# Fitting a minibinder to a DUF402 protein

A lone tryptophan stands out in a site built largely from β-strands, among hydrophobic side chains and scattered charges. The site belongs to the target, a DUF402 domain-containing protein from Bacillales.

Target sequence: MLKRKYGSRYDWKRILKRSYVERYIVSPEFEGYVTLFRMHTVSAPLHKTYEGKSVCIADEGFSWMQHFPTGKRYSVTTVFNGDNEIVQWYIDICSENGYCETNGPWMDDMFLDLIVLPTENSGE

Starting 67-residue minibinder: MPTIIIRQKKKNLSEERKKEMKETLKEVLELARKLESKSYIKAIFKLFQRPLKNNDNGKPKTEIIDN

In silico complex, binder last:
């Protein structure tokens, strides 16, 4: 059924050591939780293949930043490599998102994902 | 141009859910545009450079990041 995913990914065994922060943001452009964790030690790097292209999405030095817009039914994860360059955006369409005192912001993943890969020469 | 890949998780979708998906995609695209902005991303990283706190034995809690 639906799987609840937390911004902390606290139960993700690939990540052996991490730094984690979360913050609720209120601004004209965005309201919601934003989480960020940096992978200091991992058991193995994680690669995904999209249309024949291999993209590393988790390894030592990588960060995942996740936006949980309040009142919306999606969540966006921005993947940064060790040089803080964006390697992909991952959009989960969810039934809801919320907050747990113990484990932080979460979303209930549904049936659709969008993956956005930056162009090689994108400057902005 | 960014490459966009859409993956459906192999569920039969009702017409109601298809409509919800289209409405959600409009909002997702606007947020994605903002997330391409390097100035916005840099500002978010600065917010996360504030001192961090745990609230009890070994459980992480919201770390405080200054605006």

All structures and binding outcomes here are predictions from a modeled interface, not measurements. Each variant mutates the working design, the best binder so far, and residues belong to the binder unless assigned to the target.

## 1. What does Q8M/E20L do to the starting design?

The pair is predicted to be neutral and is not kept. The start has no reliable placement on the target. In the variant, M8 in the first strand meets target L112, and L20 in the first helix meets target R73, I93 and M110, without evident benefit.

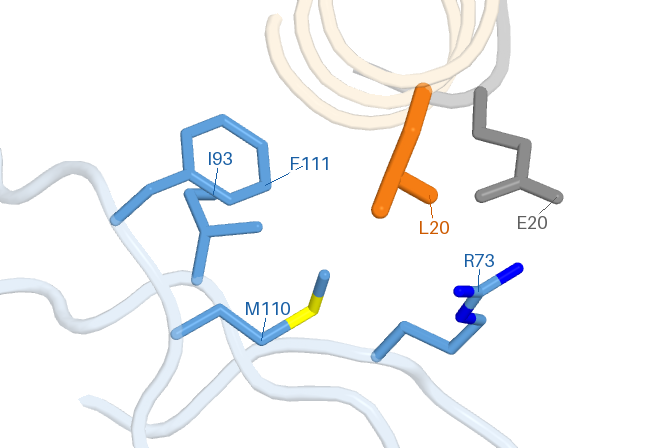
E20L, with the old side chain gray, the new one orange and target R73, I93, M110 and F111 blue. Only one of the repeated predictions is pictured each time, with dashes for its possible hydrogen bonds; the discussion ignores those that don't recur across predictions.

## 2. How does V28T/L35G fare?

Computed binding stays about level, so the start remains the working design. Both mutations reduce the hydrophobic surface of the first helix, but neither design docks reliably enough to compare contacts.

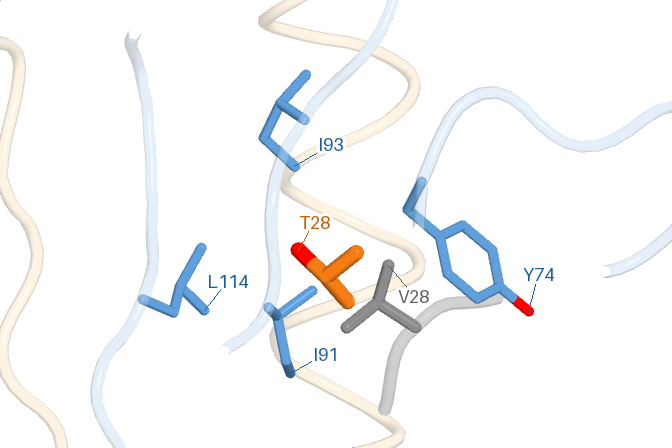
V28T beside target Y74, I91, I93 and L114.

## 3. What follows from K38M/F48Y?

Computed binding goes up sharply, and this becomes the working design. The binder now takes a defined position, with Y48 in the second helix against target R23 and I25. M38, in a loop, makes no lasting contact. These contacts do not reveal which mutation is responsible.

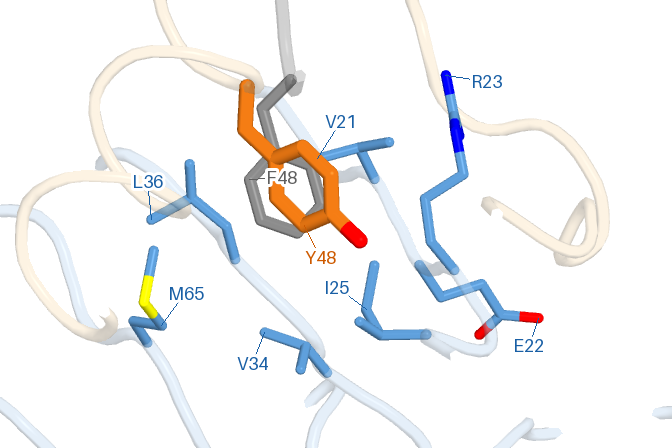
F48Y among target V21, R23, I25, V34 and L36.

## 4. What is the effect of I4W/R7E/Y40K?

The variant is predicted to be strongly deleterious, and reliable docking is lost. In the first strand, I4 normally touches target L114 and V116, while R7 forms a salt bridge with target D113 and a hydrogen bond with target Y90. Y40, in the second helix, rests on target E29 and F30. Tryptophan may crowd the strand and glutamate may repel the aspartate, but neither is tested alone.

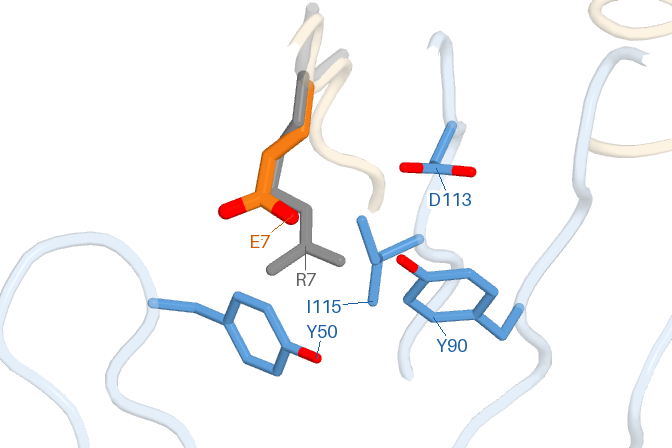
R7E near target Y50, Y90, D113 and I115.

## 5. Does K9N/E36I change the prediction?

Computed binding goes down steeply, leaving no dependable placement. In the working design, loop residue K9 pairs with target D113. E36, in the first helix, lies against target W89 and P118 and hydrogen-bonds to target T119. Isoleucine cannot make side-chain hydrogen bonds, which is one possible cause.

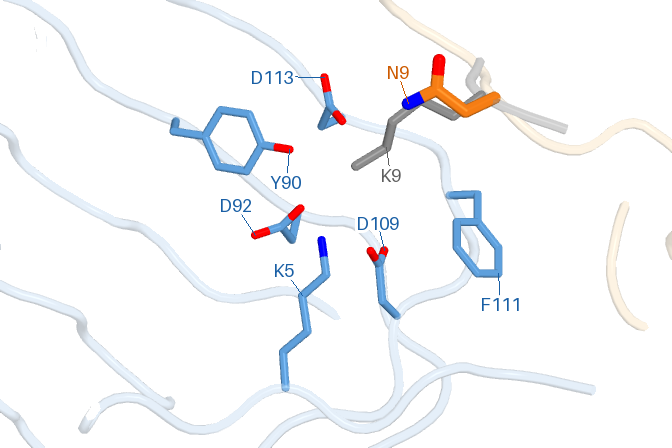
K9N near target K5, Y90, F111 and D113.

## 6. What happens with E20F/L35M?

These first-helix mutations are predicted to be deleterious. F20 stays against target R73 and M110 and reaches target S95, but lacks glutamate's salt bridge to the arginine. M35 keeps target W89 and I91 while trading target V116 for V76. Flexible methionine may fit this hydrophobic patch less well than leucine, though the two effects are not separated.

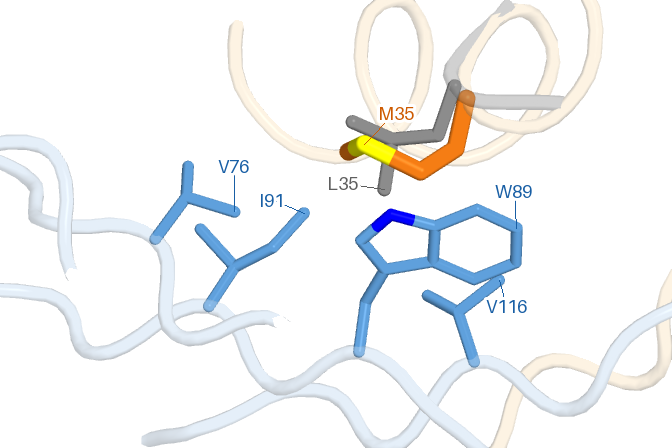
L35M among target V76, W89, I91 and V116.

## 7. How does I4F/I5L/K10L compare?

Computed binding goes down greatly, and the binder no longer settles in a credible position. Beforehand, I4 contacts target L114 and V116, I5 touches target Y50 and E51 and pairs its backbone with target I115, and loop residue K10 leans on target F111. Isoleucine's β-branched shape favors strands, so losing two may disturb the pairing.

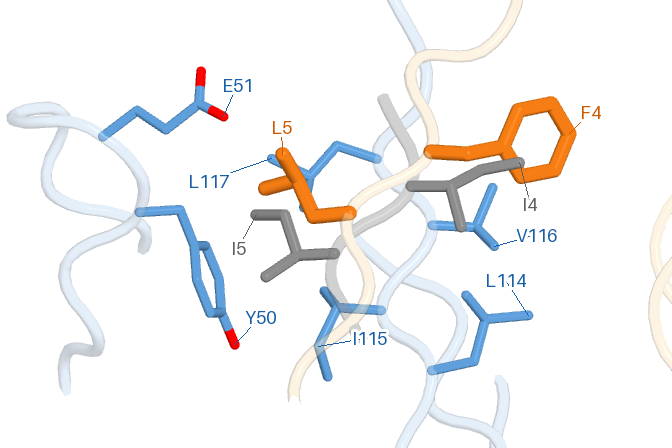
I4F/I5L alongside target Y50, E51, L114, I115 and V116.

## 8. Where does T24I/E36A/E63R lead?

The combination is predicted to be highly deleterious. In the first helix, I24 loses target Y74, while A36 gives up the hydrogen bonds to target T119 and only grazes target W89. In the second strand, E63 has a salt bridge to target R23 and backbone bonds to target Y24 and V26. R63 instead pairs with target Y20 and forms a salt bridge with target E22, suggesting that the strand has shifted.

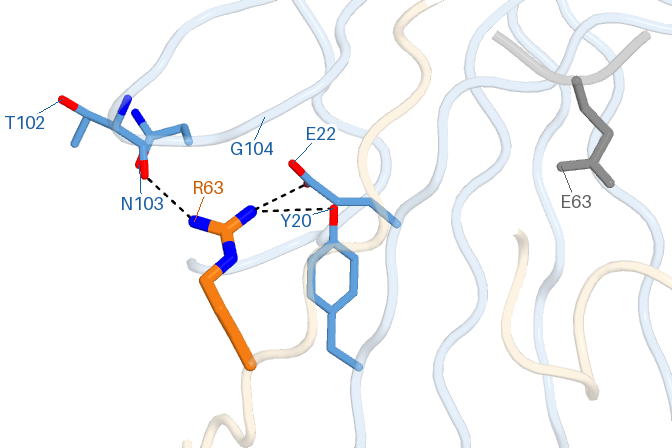
E63R near target Y20, E22 and T102, with the old binder laid onto the new pose.

## 9. What comes of M21K/G58P?

Computed binding goes up, and both mutations are carried forward. In the first helix, K21 touches target M110 and L112 as methionine does, presumably through its long hydrocarbon stem. P58 meets target Y20 and V21, where glycine has no stable partner, and may also stiffen its loop. The gain comes even though K9 loses its salt bridge to target D113.

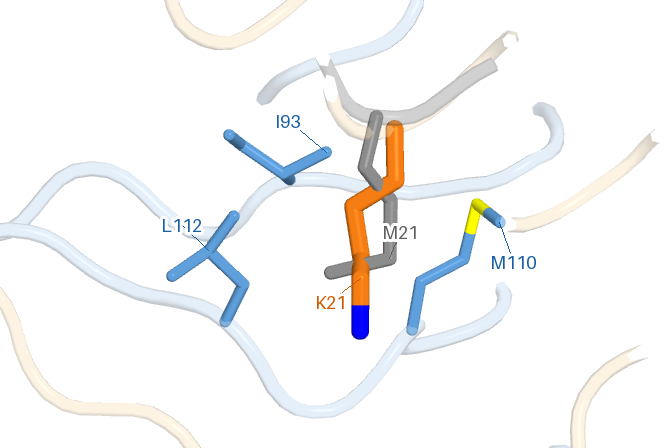
M21K beside target I93, M110 and L112.

## 10. How does the binder respond to L31G/F45L/I64L?

Computed binding goes down heavily, and docking becomes uncertain. In the working design, L31 in the first helix covers target Y74 and I91, and F45 in the second spans target L36, S63, M65, F80 and N84. Strand residue I64 merely brushes target V26. Lost hydrophobic bulk on the helices is a plausible cause, and glycine may also loosen the first helix.

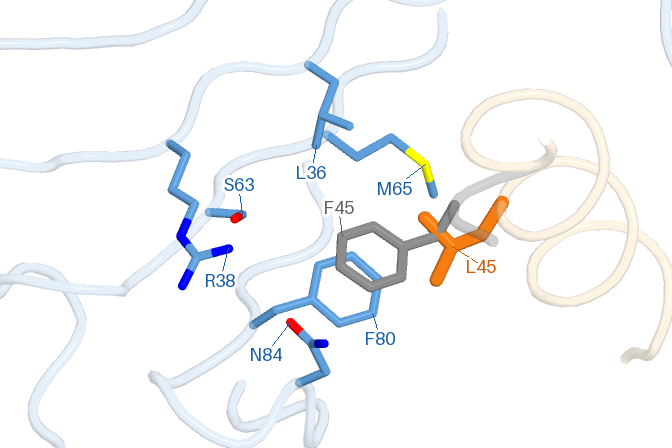
F45L among target L36, S63, M65, F80 and N84.

## 11. What does K9R/P51I/L52M do?

The trio is predicted to be beneficial and joins the working design. R9 keeps the backbone bond to target F111 and adds a salt bridge to target D109, despite the nearby positive charge of target K5. In the second helix, I51 retains target V21 and adds target R23, while M52 exchanges target F37 and R38 for Y20 and V21. Y48 also gains hydrogen bonds to the target backbone. No single mutation can be credited.

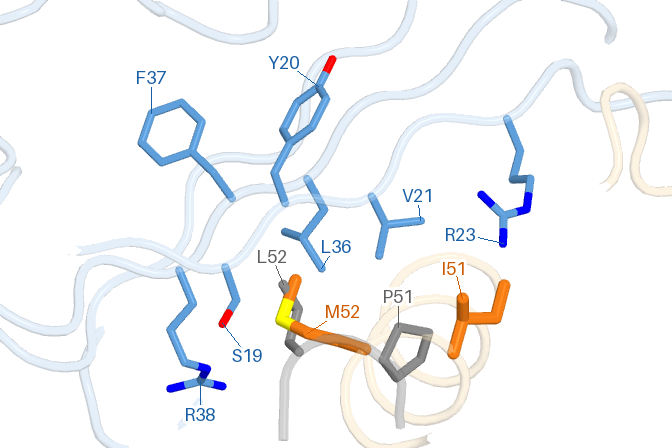
P51I/L52M near target S19, Y20, V21, R23 and L36.

## 12. How does L25E/V28Y fare?

The pair is predicted to be severely deleterious. Within the first helix, L25 lies on target I93 and L112, whereas E25 finds no consistent partner. V28 sits among target Y74, I91 and L114; Y28 loses the latter two, although it reaches target I93 and the backbone of target R73. This hydrophobic surface seems to reject the charge, the bulk or both.

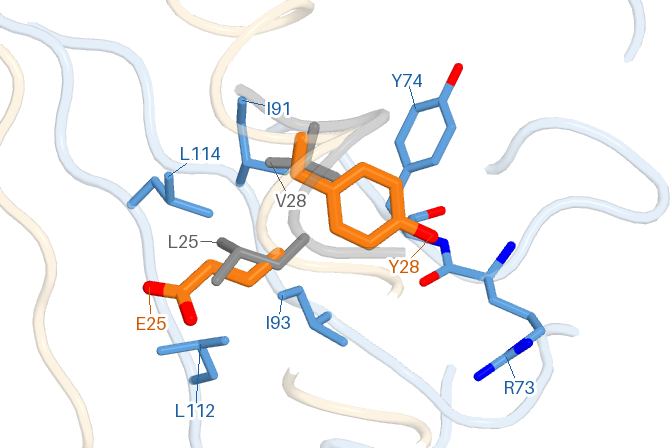
L25E/V28Y beside target Y74, I91, I93, L112 and L114.

## 13. What is the effect of E20A/I51V?

Computed binding hardly moves, and the working design stands. A20 still touches target R73 but cannot form the salt bridge, and V51 keeps target V21 but falls short of target R23. Neither lost interaction appears essential.

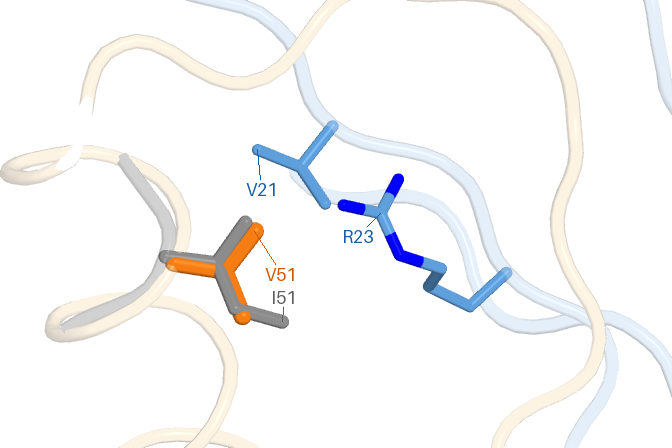
I51V next to target V21 and R23.

## 14. Does E30K/Y48F change the prediction?

The variant is predicted to be neutral and is set aside. Position 30, in the first helix, has no persistent target contact with either charge. F48 loses tyrosine's hydrogen bonds to the backbone of target R23 and V34 but keeps the same neighbors. The ring thus seems to matter more than the hydroxyl, which cautions against crediting F48Y alone for variant 3.

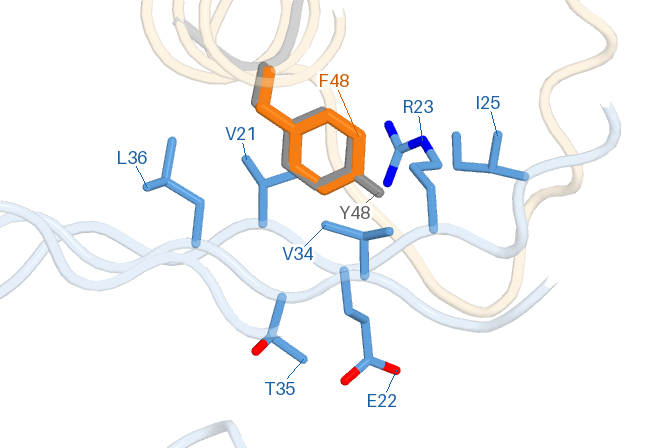
Y48F among target V21, R23, I25, V34, T35 and L36.

## 15. What happens with R7P/P60Y/N67I?

Computed binding goes down. P7 loses the hydrogen bond to target Y90 and both the salt bridge and the backbone pairing with target D113. Nearby, R9 loses its backbone bond to target F111. Loop positions 60 and 67 have marginal contact at most, before or after. Proline, which has no backbone NH to offer a neighboring strand, is therefore the likeliest cause.

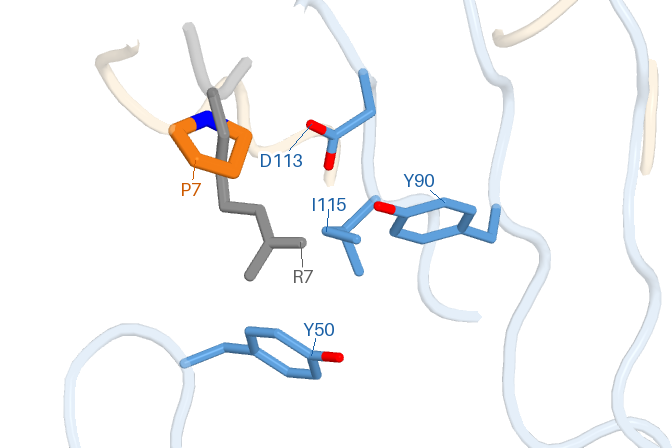
R7P near target Y50, Y90, D113 and I115.

## 16. How does Y48F/P60A compare?

Computed binding is essentially unchanged, so neither mutation is kept. F48 again preserves the ring contacts without the hydrogen bonds. Where P60 just skims target R23, A60 pairs its backbone with target E22 and touches target Y33 and Y99. The added contacts bring no clear net gain.

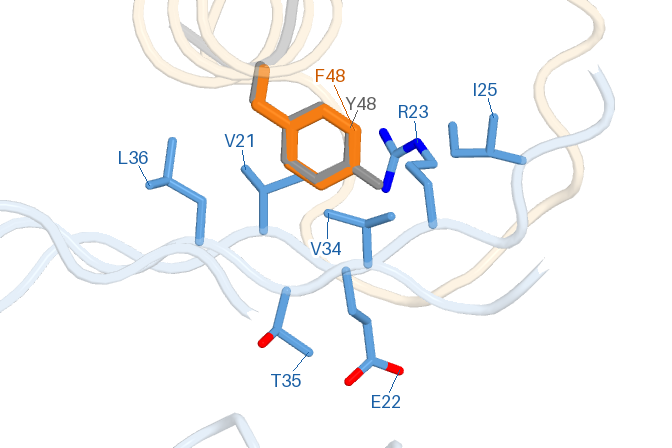
Y48F beside target R23, I25, V34 and L36.

## 17. What follows from Q8D/K10R/Y48F?

This set is predicted to be neutral and is not adopted. D8 touches target L112 just as glutamine does. Unlike K10, which now lacks a steady partner, R10 reaches target F111 and the backbone of target M1. F48 once more keeps its neighbors while shedding the hydrogen bonds.

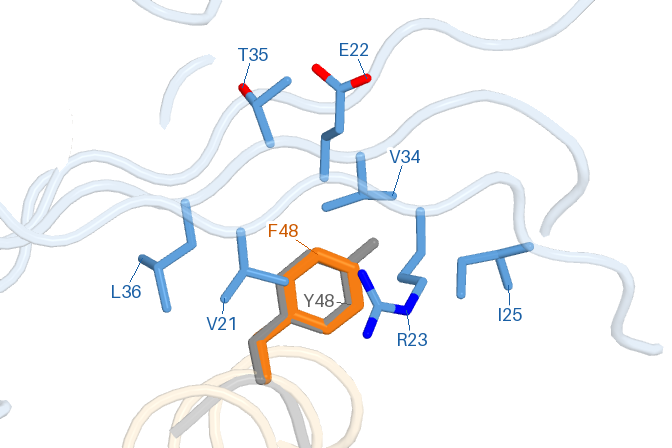
Y48F with target V21, R23, I25 and V34.

## 18. What comes of R9A/Y40G?

Computed binding holds about steady, and the working design is retained. A9 loses the salt bridge to target D109 but keeps its backbone bond to target F111. G40 leaves target F30 and scarcely reaches target E29. Both side chains look dispensable here, hinting that the losses in variants 4 and 5 owe more to the accompanying mutations.

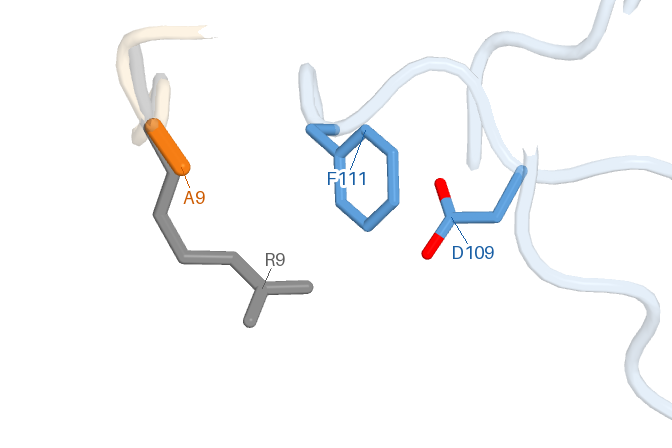
R9A beside target D109 and F111.

## What does this target want from a binder?

The best design overall is variant 11, carrying K9R/M21K/K38M/F48Y/P51I/L52M/G58P. Its computed binding is far above that of the start, and its interface is modeled with confidence.

Final sequence: MPTIIIRQRKKNLSEERKKEKKETLKEVLELARKLESMSYIKAIFKLYQRIMKNNDNPKPKTEIIDN

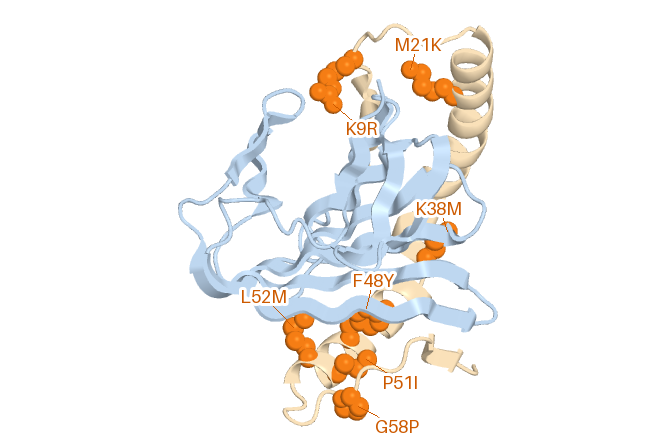
The final complex, with the target pale blue, the binder pale orange and side chains that differ from the start as orange spheres.

The predictions favor a binder that pairs a strand with each of two target strands and lays two helices on hydrophobic surfaces. Because every variant combines mutations, preferences at single positions remain inferences.

Along target D113 to L117, they favor β-branched I4 and I5 and a positive R7 facing the aspartate. Along target Y24 to V26, they favor backbone pairing with an acidic E63 beside target R23.

On the first helix, aliphatic L25, V28, L31 and L35 suit the surface formed by target Y74, W89, I91, I93, L112 and L114, while polar E36 hydrogen-bonds to target T119. On the second, aromatic rings suit position 45, by target M65 and F80, and position 48, by target I25 and V34, where tyrosine and phenylalanine serve about equally. Hydrophobic residues at 51 and 52 cover target V21.

Positions 8, 9, 10, 20, 30, 40 and 60 each accept at least one substitution with little predicted effect. The predictions argue against proline or charge reversal in the paired strands, large rings at 4 or 28, a charge at 25, smaller side chains at 31 and 45, and a nonpolar residue at 36.